Side-chain changes in a minibinder against a death-on-curing family toxin

The chemical problem at this site is to cover a patch of oily side chains while accommodating the charged ones among and around them. Leucine, isoleucine and methionine lie beside glutamate and arginine, mostly on helices, and burying a charge without a partner is costly. The target is a type II toxin-antitoxin system death-on-curing family toxin from Thermoactinomycetaceae, and the binder has 64 residues. All structures and outcomes here are model predictions, untested by experiment.

Target sequence: MGRDIRYLTVSEIVEIHMMIMRDYGEGEQAGVMFPDRLESASERPKAVFFEKELYPTIWDKAACLLQSIIQEHIFHNGNKRTGLACMEIFLMLNGYQFRMRNGDTEEFIVNIAMSSEYKGKEGVSNMSQVIQSFTIPISLNR

Starting binder: DRDDDDDDDDIDRFIRRFAKVLFRIFKSSERKAGGKDINEEEEEEIEEFFIARFKPWFKYALRL

Here is the predicted structure of the unmutated complex.
Amino acid sequence: MGRDIRYLTVSEIVEIHMMIMRDYGEGEQAGVMFPDRLESASERPKAVFFEKELYPTIWDKAACLLQSIIQEHIFHNGNKRTGLACMEIFLMLNGYQFRMRNGDTEEFIVNIAMSSEYKGKEGVSNMSQVIQSFTIPISLNR
Amino acid sequence: DRDDDDDDDDIDRFIRRFAKVLFRIFKSSERKAGGKDINEEEEEEIEEFFIARFKPWFKYALRL
């Protein structure tokens, strides 16, 4: 694990969202509904309190970002799709790929939106365990 | 063409465009880490990696 974590910026998250909605939005309204929540979501994985990271592992950070995008309704539409893509891209930028079977992934993402199991700080911990168990290192020969 | 699936052609166009966006984001990370310039052959390899990962993803994620 590298010591420098690559976080997605607000502009990168929006770009990912707009790419998805352009081709797969099916006429649904795209764009940011709550800009303050988007800003908060981009910063939350970095949260530090007196030199202690609130989300110390890469999987905690991925879970935190995913939870924020899906549960805070940051975009008018496409929050689940955007959240999943951003989480996977965040992991890939940091040397990991998320590998879950398609139907299981859909169930996981829907449950993040609907299940009390995935709410709050304990929800981040529960999501982190799932993400960790389905994530493997990538080998990208440059 | 009659042998080509129209949905496959649309997905291929999208995923290649998406992979270029991902490559731009990846390239930004490599510059900050002191990485060398990425040549066109290396860019294509990285983009194909993103395509291979995300093409199946988009086929099922449309239902989200």

The binder lays two helices and a short tail against the toxin. Every change is made in the binder, and each mutant is built on and compared with the running best, initially the starting design.

Glu42Trp replaces a second-helix glutamate that has no lasting contact with the target. The change is expected to hurt. The mutant cannot be placed reliably on the toxin, and the contacts do not explain why.

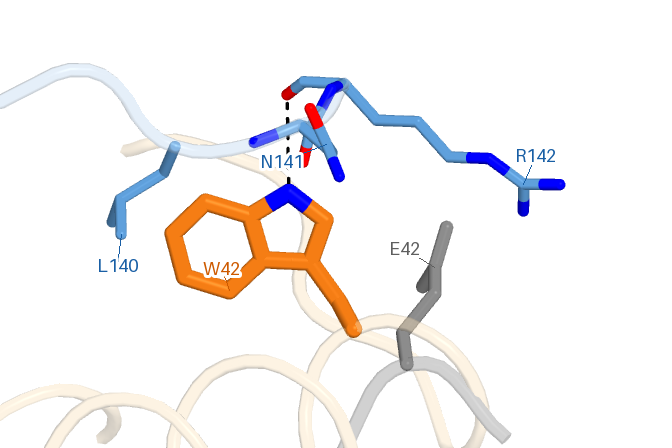
Glu42Trp near target Leu140, Asn141 and Arg142, with the old side chain gray, the new one orange and target residues blue. The close-ups each come from a single predicted structure, whose polar contacts are dashed; a bond that most other predictions lack is treated as absent in the text.

Glu44Ala/Phe49Ile alters two second-helix residues: Glu44 makes no regular contact, while Phe49 rests against target Met92, Ile138 and Leu140. Predicted binding is greatly reduced, and the binding geometry becomes uncertain. Isoleucine may cover this oily patch less well than a ring, but either change could be responsible.

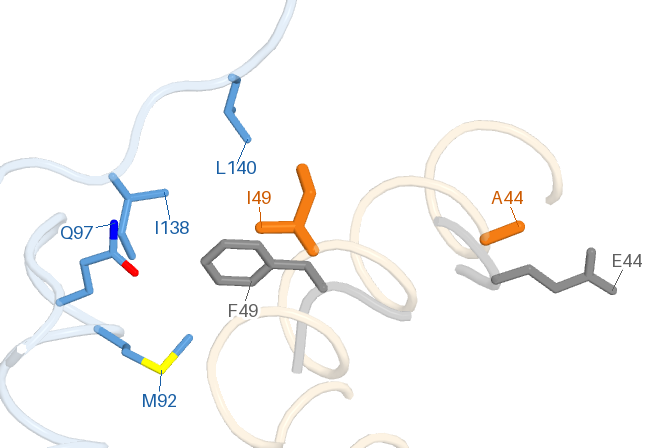
Glu44Ala/Phe49Ile with target Met92, Gln97, Ile138 and Leu140.

Ile46Val trims a methyl group from a second-helix residue that only grazes target Leu140. The calculation strongly disfavors it and finds no dependable placement. So faint a contact hardly explains the loss; Ile46 may support the binder's own fold.

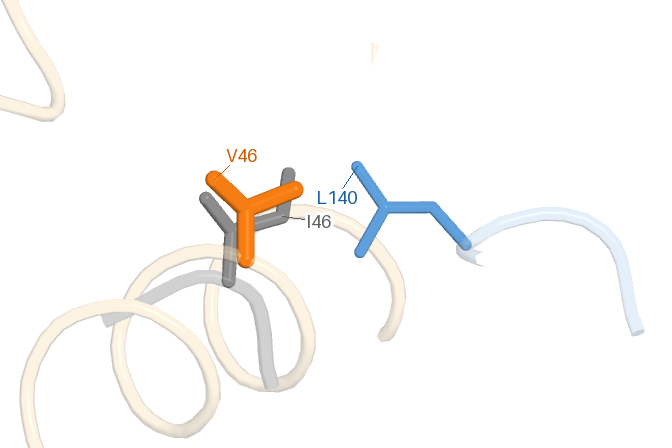
Ile46Val beside target Leu140.

Phe26Ile/Asp37Pro changes a first-helix ring lying against target Leu93 and Leu140, along with a loop aspartate that has no consistent target partner. This mutant is predicted to bind much worse, and its position is unresolved. Lost hydrophobic cover and a loop stiffened by proline are both plausible causes.

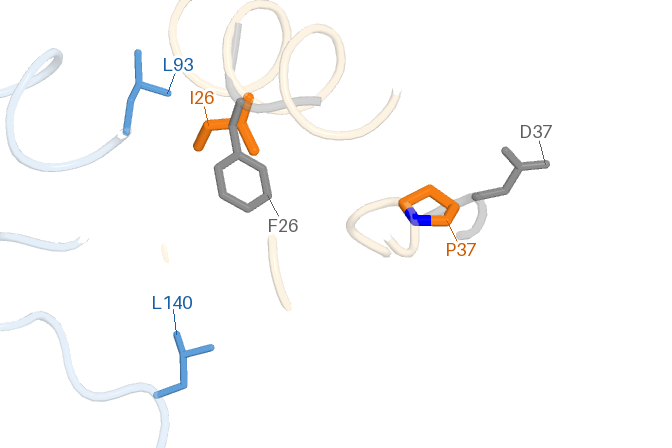
Phe26Ile/Asp37Pro with target Leu93 and Leu140.

Leu64Gln puts an amide on the binder's last residue, where leucine nestles among target Arg81, Glu106 and Ile109. It is predicted to weaken binding sharply. No trustworthy complex emerges, but leucine probably suits both the isoleucine and the hydrocarbon stems of its charged neighbors better than glutamine does.

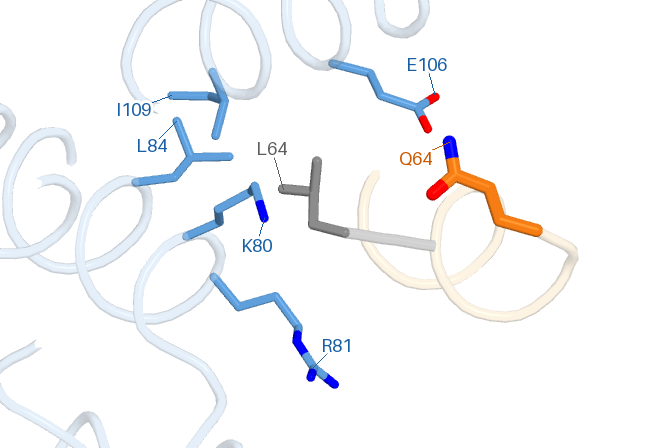
Leu64Gln, overlaid on the earlier design's pose, with target Lys80, Arg81, Leu84, Glu106 and Ile109.

Glu42Lys/Phe49Tyr reverses the charge of the noncontacting Glu42 and adds a hydroxyl to the ring facing target Met92, Ile138 and Leu140. The pair is expected to hurt, again leaving the placement uncertain. The hydroxyl may be awkward on an oily patch, though both replacements of Glu42 also remove a negative charge that could matter.

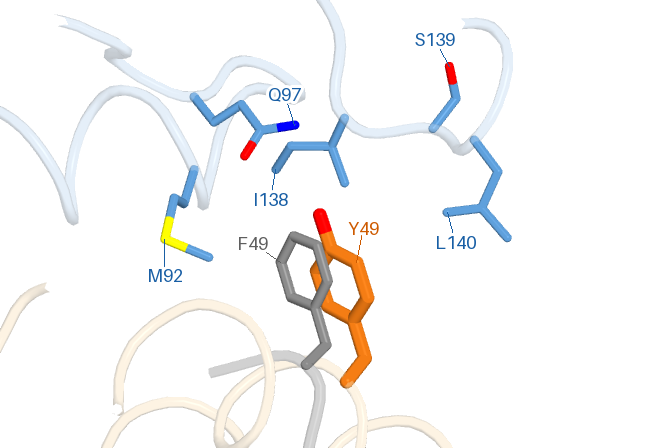
Phe49Tyr with target Met92, Gln97, Ile138, Ser139 and Leu140.

Ile11Trp enlarges a first-helix residue that just brushes target Tyr24. Predicted binding is greatly improved, and this mutant becomes the running best. Trp11 lies against Tyr24, and binder Trp57 now reaches target Ile20, while binder Phe14 and Arg17 lose their contact and salt bridge, respectively, with target Asp23. The broad indole probably covers the tyrosine better and may reseat the binder as a whole.

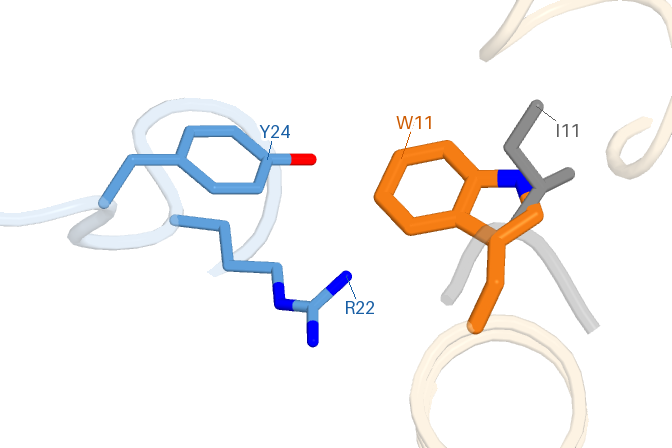
Ile11Trp with target Arg22 and Tyr24.

Ala61Phe/Leu62Ala acts where the second helix meets the tail. Ala61 scarcely reaches target Arg81, and Leu62 leans on target Tyr24. The mutant is predicted to bind better, so both changes join Trp11 in the running best. Phe61 spreads over target Leu84, Asn102 and Thr105, while Ala62 keeps the Tyr24 contact and adds a backbone hydrogen bond to Arg81. The ring may fill vacant space as the smaller neighbor lets the tail settle, but their contributions cannot be separated.

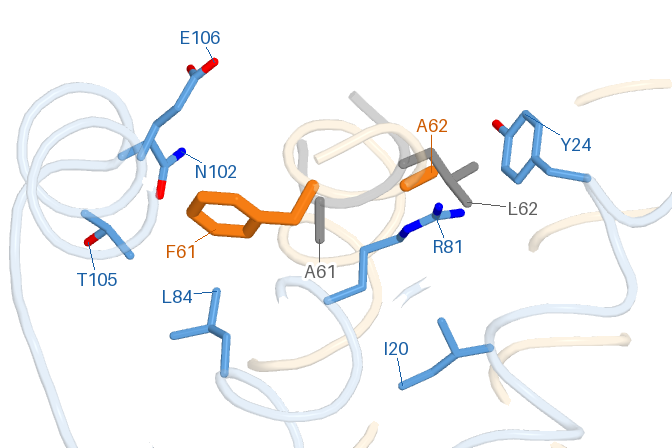
Ala61Phe/Leu62Ala with target Ile20, Tyr24, Arg81, Leu84, Asn102, Thr105 and Glu106.

Phe18Leu/Arg63Pro replaces a first-helix ring touching target Met19 and a tail arginine lying along target Tyr24. The combination is strongly disfavored by the calculation. Leu18 still meets Met19, but Pro63 has no stable contact, and binder Leu64 loses its backbone hydrogen bond to target Arg81. Binder Ile25 and Trp57 also leave target Ile16 and Ile20, and new polar contacts elsewhere apparently do not compensate. Proline may distort the tail, although the smaller Leu18 could share the blame.

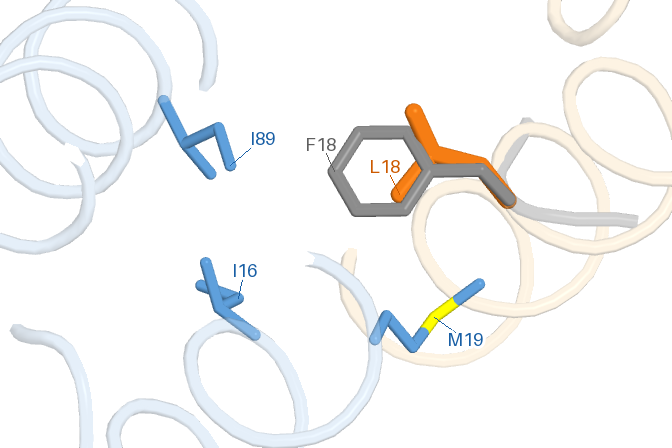
Phe18Leu with target Ile16, Met19 and Ile89.

Arg53Gln neutralizes a second-helix arginine that forms a salt bridge with target Glu88 and lies against target Met92. It is expected to hurt badly. Gln53 keeps the Met92 contact but hydrogen bonds to target Gln97 instead of Glu88, and contacts along the binder's first helix shift. Leaving the glutamate without this partner is a likely cost.

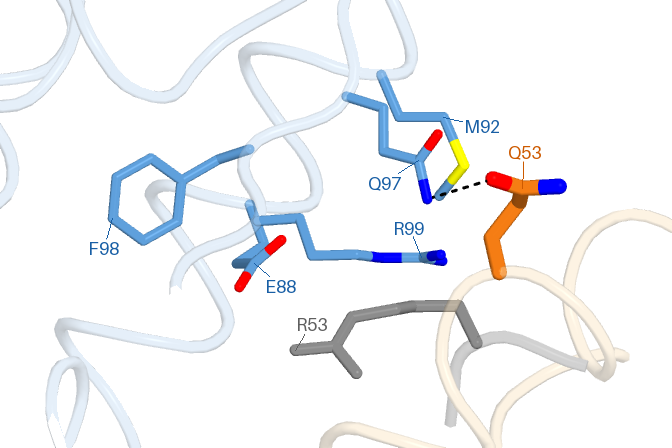
Arg53Gln with target Glu88, Met92, Gln97, Phe98 and Arg99.

Arg53Gln/Trp57Ile combines that change with replacement of a second-helix tryptophan that touches target Ile20, Arg81, Leu84 and Ala85 and hydrogen bonds to Glu88. Predicted binding is much reduced. Gln53 turns to target Gln97 and Arg99, while Ile57 touches only Leu84 and Glu88. Neither now offers the glutamate a hydrogen bond, but Arg53Gln is so costly alone that the tryptophan's share is unknown.

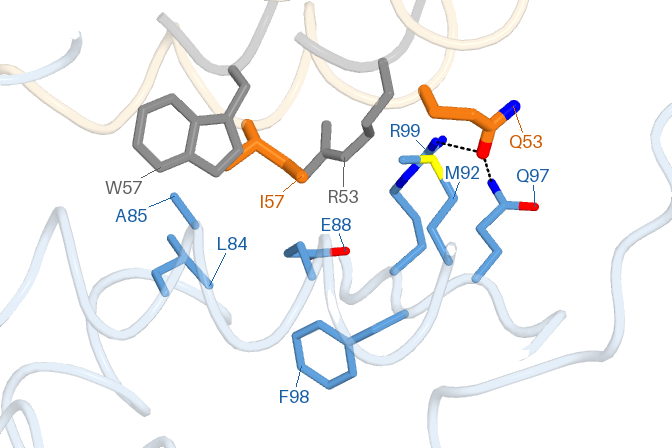
Arg53Gln/Trp57Ile with target Glu88, Met92, Leu84, Ala85, Gln97, Phe98 and Arg99.

Arg53Tyr puts a phenol in place of the arginine that engages target Glu88 and Met92. Predicted binding is essentially unchanged, and the running best keeps its arginine. Tyr53 lies against both target residues and hydrogen bonds to Glu88 and the backbone of target Phe98. A positive charge therefore seems dispensable if a large side chain can both donate to the glutamate and cover the methionine.

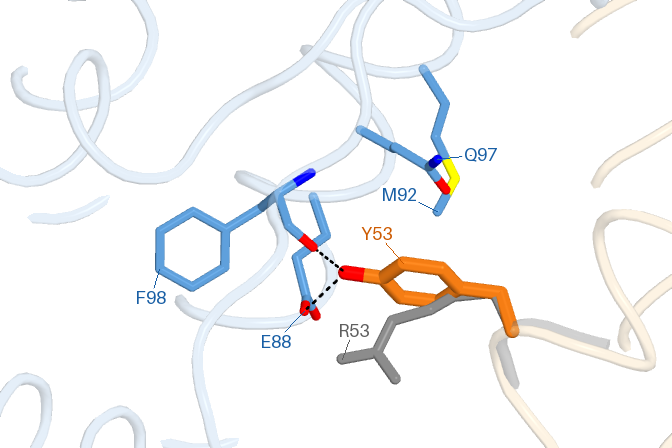
Arg53Tyr with target Glu88, Met92, Gln97 and Phe98.

Phe49Ile/Arg53Gln replaces the ring now touching target Met92, Gln97 and Ile138, together with the arginine paired with target Glu88. The mutant is predicted to bind far worse. Ile49 contacts target Ile138 and Leu140 but leaves Met92. Here Gln53 does hydrogen bond to Glu88, as well as to target Gln97 and the Phe98 backbone. That bond alone is evidently not enough, perhaps because both new side chains cover less surface.

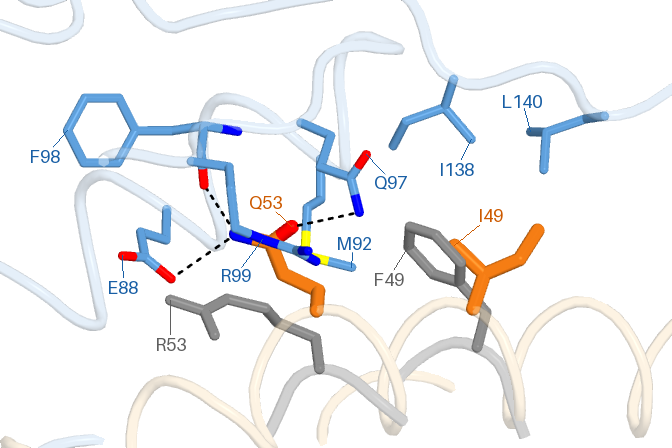
Phe49Ile/Arg53Gln with target Glu88, Met92, Gln97, Phe98, Arg99, Ile138 and Leu140.

Phe58Val shrinks a second-helix residue seated against target Ile20. The change is predicted to weaken binding severely, and the complex is no longer well defined. Valine is probably too short to fill the ring's space, and its branching near the backbone suits a helix less well.

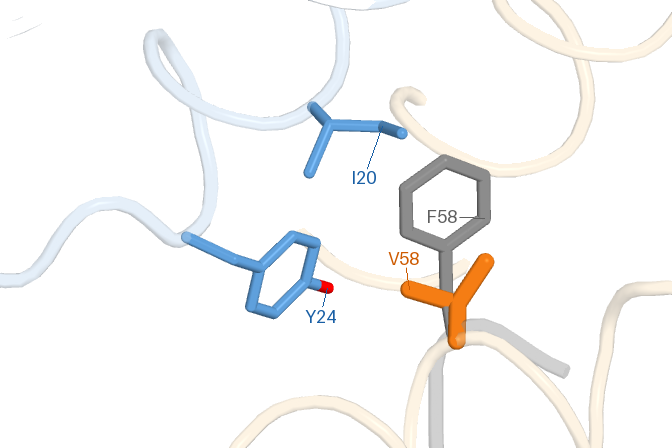
Phe58Val with target Ile20 and Tyr24.

Val21Ile/Ile51Thr enlarges a first-helix valine fitted against target Glu15 and Met19, and makes polar a second-helix isoleucine without persistent target contacts. The calculation strongly disfavors the pair and gives no reliable arrangement. Ile21 might crowd the interface, or Thr51 might loosen the binder's core.

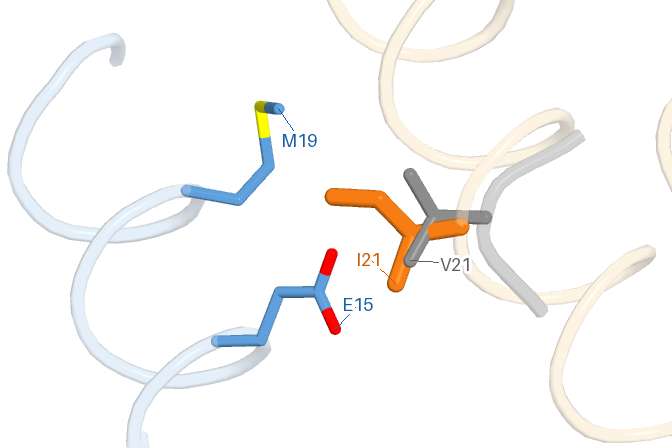
Val21Ile with target Glu15 and Met19.

Arg53Gln/Phe58Val changes the arginine at target Glu88 and Met92 and the ring at target Ile20. It is expected to hurt considerably. Gln53 touches Met92 and hydrogen bonds to target Gln97, Val58 only skims target Tyr24, and binder Trp57 loses Ile20 too. Each change is costly alone, and together they appear to uncover Ile20 while giving up the salt bridge.

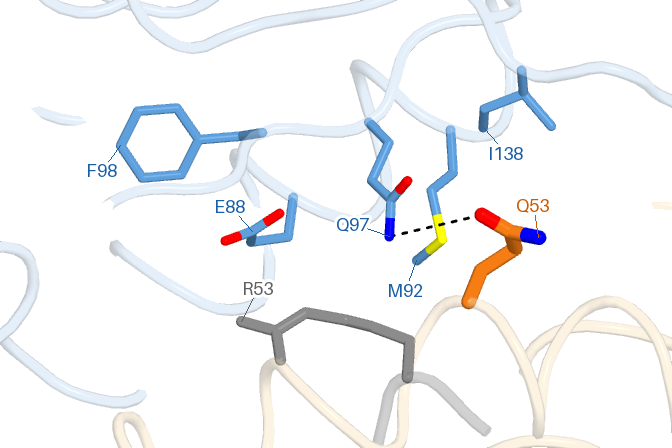
Arg53Gln with target Glu88, Met92, Gln97, Phe98 and Ile138.

The best design overall carries Ile11Trp/Ala61Phe/Leu62Ala. It is predicted to bind far better than the start, with a confidently modelled interface.

Final binder: DRDDDDDDDDWDRFIRRFAKVLFRIFKSSERKAGGKDINEEEEEEIEEFFIARFKPWFKYFARL

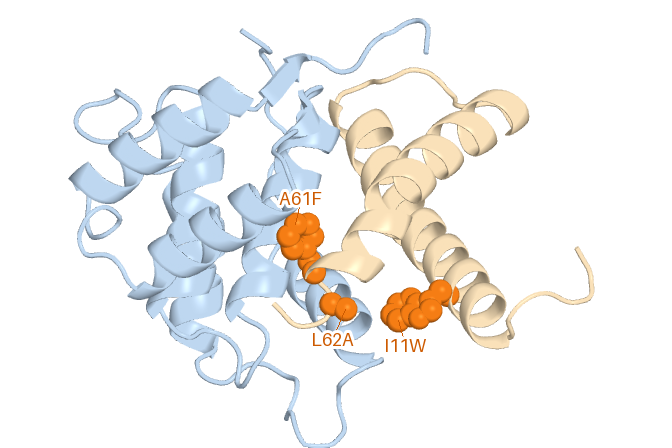
The final complex, with the target pale blue, the binder pale orange and the side chains that differ from the start shown as orange spheres.

The predictions favor broad hydrophobic cover of this target. On the binder's first helix, Phe14, Phe18 and Val21 gather around target Met19, while Leu22, Ile25 and Phe26 cover target Ile89, Ile16 and Leu93. Tryptophan is favored at binder position 11, although its contact with target Tyr24 is not a steady feature of the final model. On the second helix, Phe49, Phe50 and Phe54 surround target Met92, Trp57 and Phe58 cover target Ile20, and Phe61, paired with a small Ala62, reaches target Leu84. The tail is best ended with a hydrophobic Leu64 against target Ile109. Of these positions, single changes directly test only 11, 58 and 64; the rest rely on modelled contacts or paired changes.

The predictions also favor partners for the target's charges: binder Arg24 for Glu15, the tail backbone for Arg81, and Trp57 plus a large donor at position 53, arginine or tyrosine, for Glu88. They argue against glutamine at binder positions 53 or 64, against shrinking the interface rings, and tentatively against proline in the tail. Even binder residues with little or no target contact, such as Glu42 and Ile46, should not be assumed free to change.